A glutamate on an exposed loop anchors this site on the molybdopterin synthase sulfur carrier subunit from Bacteroidota, beside a hydrophobic patch formed by neighboring strands. The binder is a nanobody.

Target sequence: MIQLLFFGITQDIVKQHKIDLKIEKSILVSELKSMLFKQYPALKKFSTFAVAVNEKYATEDTLINDNDVVAIIPPVSGG

Starting nanobody: DVQLVESGGGLVQPGGSLRLSCAASGFILILANMGWFRQAPGKEREFIGAIGGLEGETFYAISEKGRFTISRDNSKNTLYLQMNSLRPEDTAVYYCAKTRPGSGRYESDYVYWGQGTLVTVSS

A model of the two together, with the target as the first chain:
């Protein structure tokens, strides 16, 4: 089980701040993004968002493991 | 990896003001739930308030309403506590703290702590 946290416009699109997602094996950030775009097509229009795993910025190739906390962060407009 | 270092404590006169800093490292500050606590001699540690979320939503314990302000500077990865109208009963060691990723921001959620900075309010 991993936690997905959504902020700003991404929170508005998914209508939730937190979603729990069951995973059977570790997945890449890119794979998570593909799953999210299928479920929430509007997120694809704002694909400039960043991803952080356990409060550290991640890349497309970062591995997400069980019990990880993944943040979906829109472009910052201010501090 | 997570480090929290408080500073800015010292001796201040009643009615005075003081700003405490908490330098954070090992994580992205704006993604974390952060809080301030204090512990006066012979008393239990007291929750002052918290800040979290991308927009910096704050929550304060009722007893400190209006005198203390929590803020942060994302470019410096630093948390602040502005204290105004200080009283002798505000004398305490002040701590900043962080919850685990994805946790809440109430007193029982804090697991990473700074060393503390002493504030003494005396004439």
């Amino acid at each position: 089980m991993i936690q997905l946290l959504f902020f700003g416009i991404t929170q508005d699109i998914v209508k939730q701040h937190k979603i729990d997602l069951k995973i059977e094996k570790s997945i890449l950030v890119s794979e998570l993004k593909s799953m999210l775009f299928k479920q929430y097509p509007a997120l694809k229009k704002f694909s400039t968002f960043a991803v952080a795993v356990n409060e550290k910025y991640a890349t497309e190739d970062t591995l997400i493991n069980d019990n990880d906390v993944v943040a979906i962060i829109p472009p910052v407009s201010g501090g | 990896d997570v480090q929290l270092v408080e500073s800015g404590g010292g001796l201040v006169q009643p009615g005075g003001s003081l700003r405490l800093s908490c330098a954070a490292s090992g994580f992205i500050l704006i993604l974390a739930n952060m809080g301030w606590f204090r512990q006066a001699p012979g008393k239990e540690r007291e929750f002052i308030g918290a800040i979290g979320g991308l927009e910096g939503e704050t929550f304060y314990a009722i007893s400190e309403k209006g005198r203390f302000t929590i803020s942060r500077d994302n470019s410096k990865n630093t948390l602040y506590l502005q204290m105004n109208s200080l009283r002798p009963e505000d004398t305490a060691v002040y701590y900043c703290a962080k919850t685990r990723p994805g946790s809440g921001r109430y007193e029982s959620d804090y697991v990473y702590w700074g060393q503390g900075t002493l504030v003494t309010v005396s004439s």

Every structure and binding effect here, however plausible, is computed rather than measured. Numbering is sequential along each chain and follows no antibody scheme.

That glutamate is target E55; the binder also has an E55. At the start, target E55 forms a backbone hydrogen bond with binder I28 in CDR1 and a salt bridge with binder K98 in CDR3. Each step mutates the current lead, the best nanobody so far.

Problem. In CDR1, L31 rests against target F7, E55 and I73, while G26 grazes target K56 and A32 grazes target E55. What does G26→A + L31→P + A32→K do?

Solution. It ranks far worse, with no reliable binding pose. Proline may distort the loop, or lysine may crowd it.

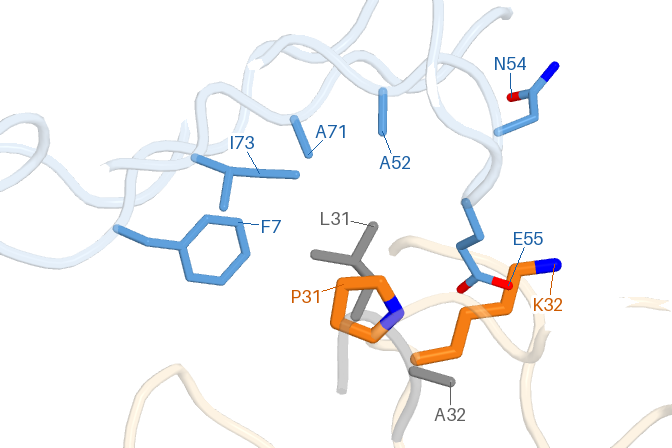
L31→P + A32→K laid onto the earlier pose near target F7, E55 and I73, with old side chains gray, new ones orange and target residues blue. The close-ups each come from a single predicted structure, whose polar contacts are dashed; some don't hold up in repeat predictions, and the text doesn't count them.

Problem. Neither L29 nor N33 in CDR1 holds a lasting contact with the target. Does L29→M + N33→D matter?

Solution. The variant ranks about the same and is not kept. Binder L31 picks up target A71, but both new residues stay off the target, which probably explains the tolerance.

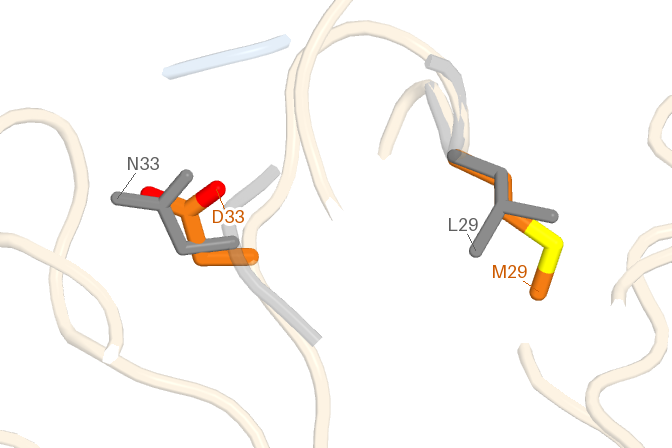
L29→M + N33→D, with no target residue near enough to draw.

Problem. Binder L31 and the CDR2 residue L54 both lean on target F7. How does L31→F + L54→D fare?

Solution. It is predicted to bind worse, and its placement is uncertain. A charged aspartate probably suits the phenyl ring poorly, though the larger residue at 31 could also contribute.

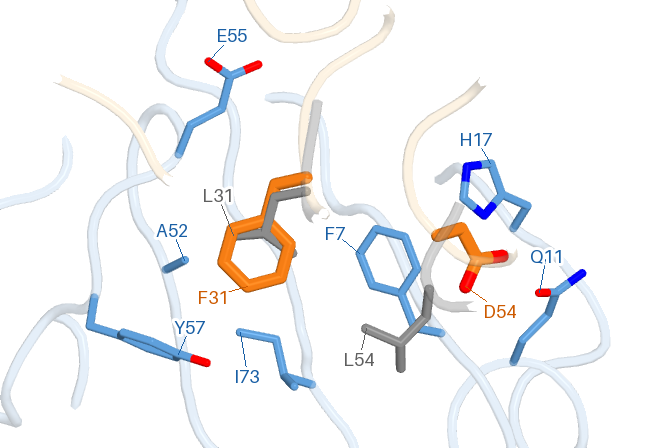
L31→F + L54→D near target F7, E55, Y57 and I73.

Problem. In CDR1, F27 skims target E55, I30 has no stable partner, and L31 meets target F7, E55 and I73. What follows from F27→S + I30→L + L31→F?

Solution. These mutations are expected to hurt greatly, and no convincing pose emerges. Losing F27 may remove support for the loop, or F31 may be too bulky.

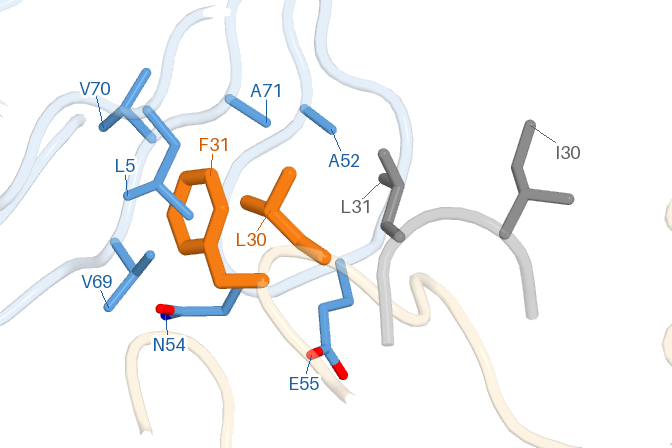
L31→F + I30→L laid onto the earlier pose near target L5, N54, E55 and V69.

Problem. Binder L54 touches target F7, while G53 beside it and G104 in CDR3 make no regular contact. What about G53→A + L54→I + G104→P?

Solution. The variant is predicted to bind far better and becomes the current lead. I54 reaches both target F7 and I73, A53 brushes F7, and P104 stays clear. Binder L31 trades target I73 for K56 and Y57, binder I28 releases K56, and binder A32 settles against target E55. Isoleucine may fit the hydrophobic patch better, and replacing two glycines may stiffen the loops, but the effects cannot be separated.

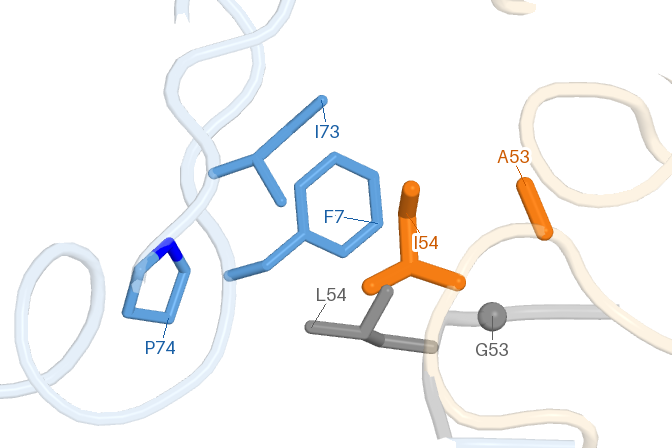
L54→I + G53→A near target F7, I73 and P74.

Problem. Binder A53 only brushes target F7, and P101 in CDR3 nestles against target N54, E55 and V69. How does A53→L + P101→R rank?

Solution. It ranks far worse, although L53 presses on target F7 and R101 keeps proline's partners while hydrogen bonding to target N54. Binder A32 loses target E55, so the larger side chains may disturb the overall fit.

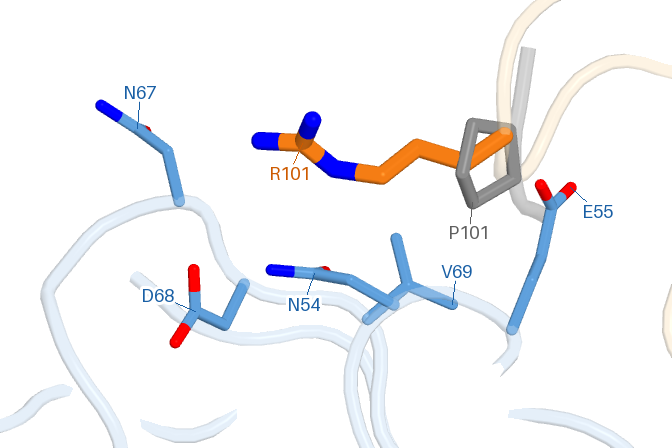
P101→R near target N54, E55, D68 and V69.

Problem. Binder I54 covers target F7 and I73, binder E55 hydrogen bonds to the backbone of target G8, and P101 meets target N54, E55 and V69. What does I54→L + E55→T + P101→Y do?

Solution. It is expected to reduce affinity sharply, and yields no dependable pose. Three contact points change together, so any could be responsible.

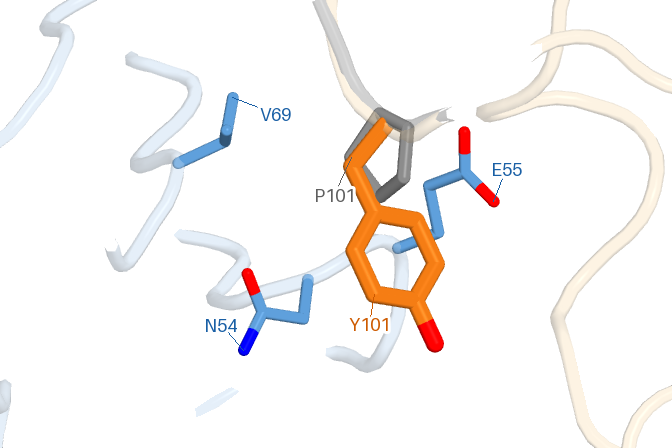
P101→Y near target N54, E55 and V69.

Problem. Binder F27 skims target E55 and K56, R100 in CDR3 skims target E55, and binder E55 holds target G8. Does F27→L + E55→R + R100→Y help or hurt?

Solution. It is expected to hurt badly, with no trustworthy pose. One possible cause is that arginine cannot replace glutamate as a hydrogen bond acceptor.

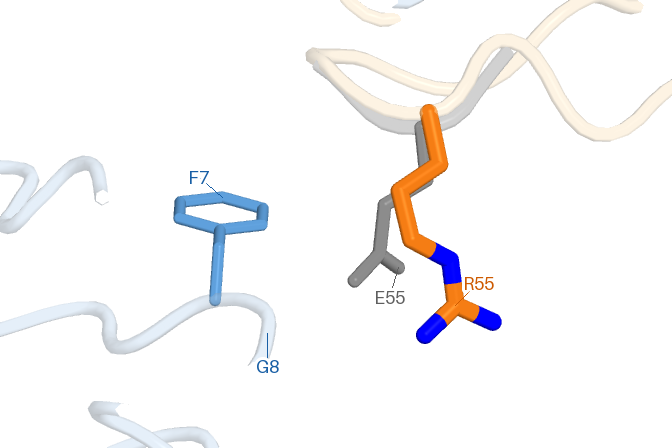
Binder E55→R laid onto the earlier pose near target F7 and G8.

Problem. Binder I54 sits on target F7 and I73, R100 grazes target E55, and P101 lies against target N54, E55 and V69. What comes of I54→L + R100→K + P101→G?

Solution. Predicted binding is far worse. L54 keeps both partners, but K100 and G101 only graze the surface around target Q3 and V69. Despite gains such as a hydrogen bond from the binder G102 backbone to target Q3, binder A32 and E55 lose their contacts. Glycine likely sacrifices both the packing and the rigidity of proline.

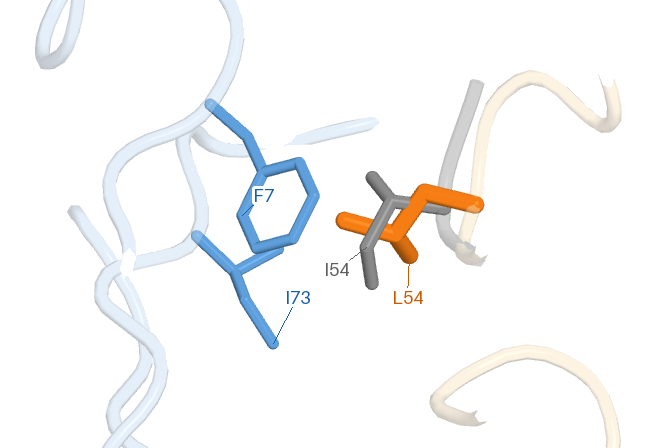
I54→L near target F7 and I73.

Problem. In CDR2, I51 has no persistent target contact and A53 lightly meets target F7. How does I51→Y + A53→L fare?

Solution. The pair ranks far worse. L53 leans on target F7 and L31 regains target I73, but binder A32 loses target E55 and binder E55 loses target G8. Both variants with L53 fare poorly, suggesting limited room there.

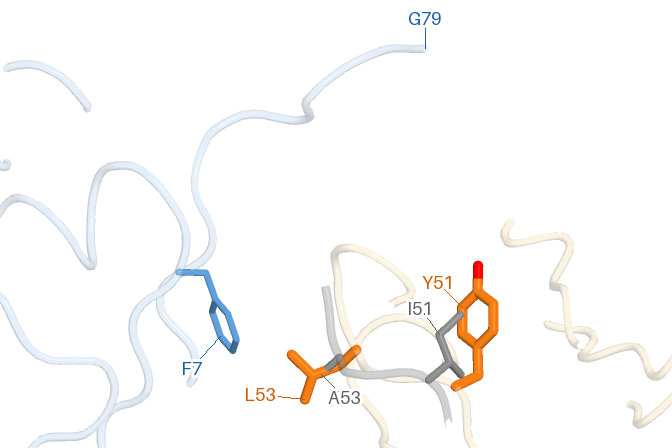
A53→L + I51→Y near target F7 and G79.

Problem. Binder I30 now grazes target Y57, while P101 adjoins target N54, E55 and V69. What is the effect of I30→A + P101→D?

Solution. Affinity is expected to be greatly reduced, and the pose is unresolved. Aspartate may be repelled by target E55 and is a poor partner for the nonpolar V69.

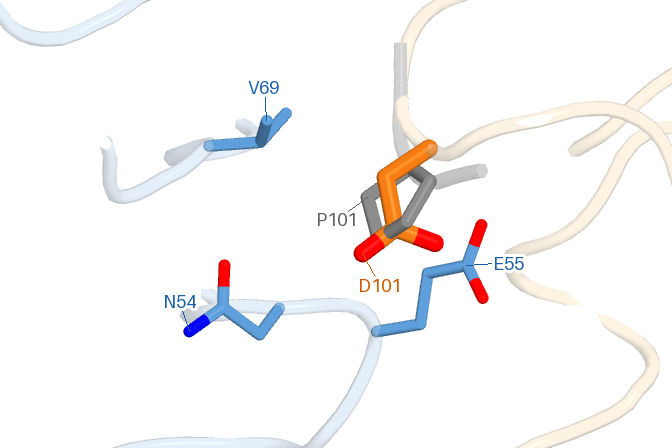
P101→D near target N54, E55 and V69.

Problem. Binder I54 contacts target F7 and I73, whereas Y110 in CDR3 has no steady partner on the target. What does I54→V + Y110→F do?

Solution. It is expected to enhance affinity, and this variant becomes the current lead. V54 retains both partners and F110 gains none, so the contacts do not explain the improvement. Valine shares isoleucine's branching next to the backbone, a shape that may suit this spot.

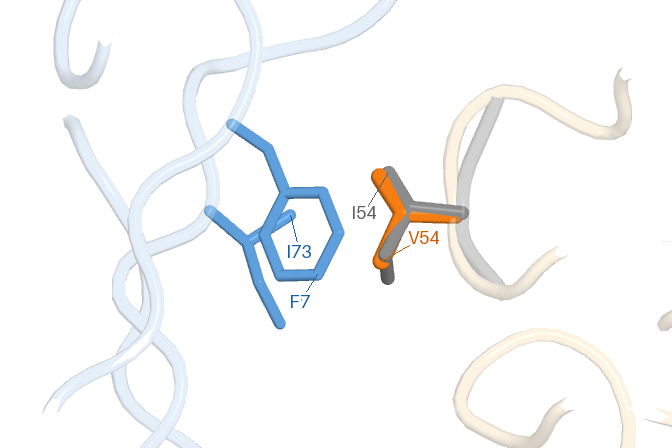
I54→V near target F7 and I73.

Problem. Binder I30 skims target Y57, and V54 rests on target F7 and I73. How does I30→F + V54→L compare?

Solution. It is predicted to bind far worse. F30 reaches target V76 and L54 keeps both partners, but L31 shifts from target K56 to I73, and binder A32 and E55 lose their contacts. The extra bulk may reseat both loops.

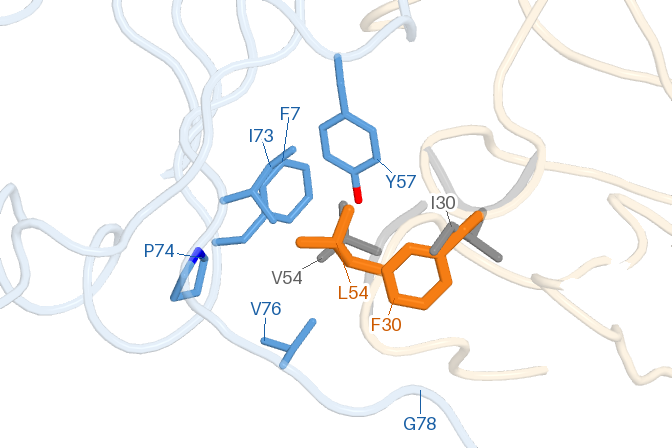
V54→L + I30→F near target F7, Y57, I73 and V76.

Problem. Binder V54 meets target F7 and I73, and P101 meets target N54, E55 and V69. What happens with V54→L + P101→L?

Solution. This step ranks far worse. Both leucines keep the old partners, and only the contact of binder A32 with target E55 disappears. Side-chain shape or loop rigidity may matter more than hydrophobicity alone.

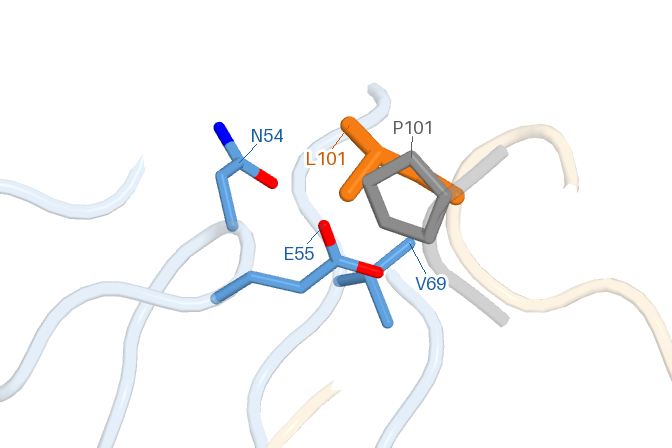
P101→L near target N54, E55 and V69.

Problem. Binder G26 just reaches target K56, and F27 lightly touches target E55 and K56. Does G26→A + F27→L make a difference?

Solution. It is expected to hurt substantially. Those light contacts persist, while binder L31 adds packing with target I73 and binder K98 with target E55. The contacts offer no explanation; glycine and phenylalanine may help shape CDR1.

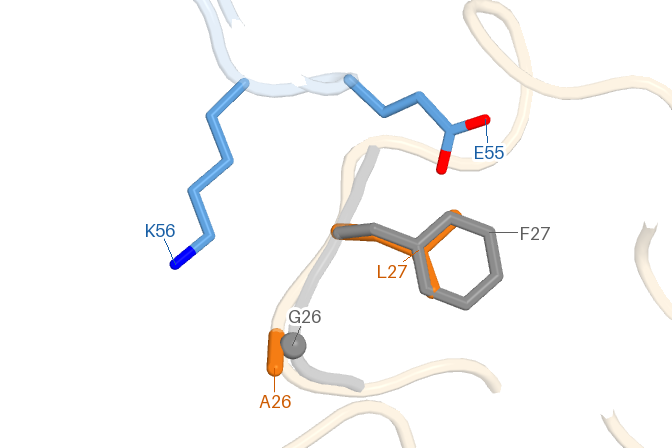
F27→L + G26→A near target E55 and K56.

Problem. Binder L31 lies along target E55, K56 and Y57, and binder E55 bonds to the backbone of target G8. What about L31→I + E55→T?

Solution. The variant is predicted to bind worse. I31 keeps target E55 but swaps K56 and Y57 for I73, and T55 loses the hydrogen bond, probably because it is too short. Either change could account for the decline.

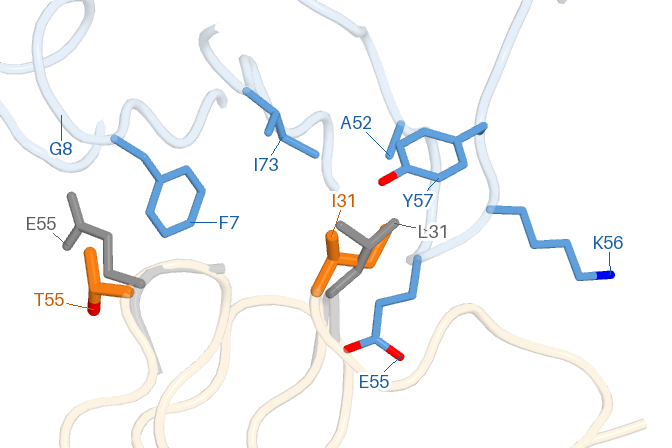
L31→I + E55→T near target F7, G8, E55, K56, Y57 and I73.

Problem. Binder G26 grazes target K56, L31 spans target E55 to Y57, and P101 meets target N54, E55 and V69. How does G26→V + L31→V + P101→V rank?

Solution. It ranks far worse. V26 and V101 keep the old partners, but V31 leaves target K56 and Y57 for I73. Binder I28 regains target K56, while A32 loses target E55. Valine may lack the reach at 31, or strain the loops where it replaces glycine and proline.

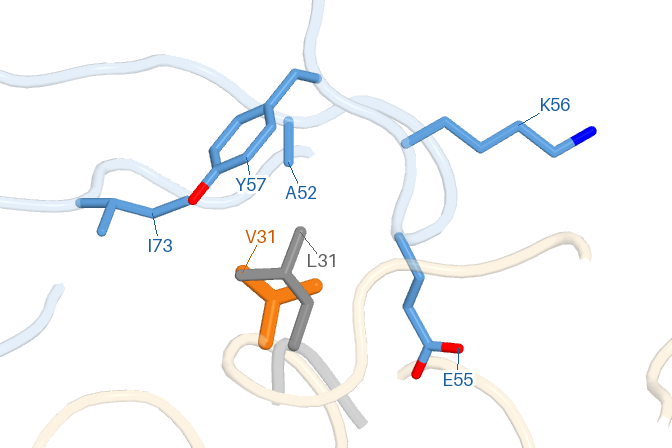
L31→V near target E55, K56, Y57 and I73.

The best design overall carries G53→A + L54→V + G104→P + Y110→F. It ranks far better than the start, and its interface is predicted with moderate confidence.

Final nanobody: DVQLVESGGGLVQPGGSLRLSCAASGFILILANMGWFRQAPGKEREFIGAIGAVEGETFYAISEKGRFTISRDNSKNTLYLQMNSLRPEDTAVYYCAKTRPGSPRYESDFVYWGQGTLVTVSS

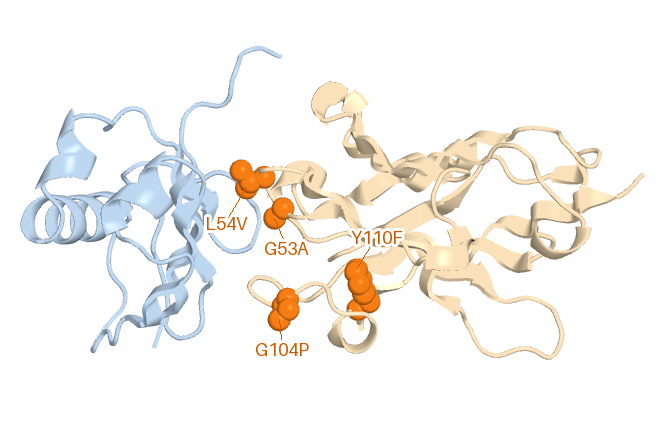
The final complex, with the target pale blue, the binder pale orange and side chains that differ from the start as orange spheres.

The predictions favor a binder that surrounds target E55, with a backbone hydrogen bond from I28, a positive charge at K98, a small A32 and a compact, rigid P101. They favor leucine at binder 31, lying along target K56 and Y57. In CDR2, they favor valine or isoleucine at 54 against target F7 and I73, a small alanine at 53, and glutamate at 55 to reach the backbone of target G8.

Because the mutations come in groups, each preference is an inference, and I28 and K98 are never varied. Within those limits, the predictions argue against replacing binder G26, F27, L31, E55 or P101, putting leucine at 53, or putting leucine or aspartate at 54. They also disfavor bulky side chains that win a new contact at the cost of those made by binder A32 and E55.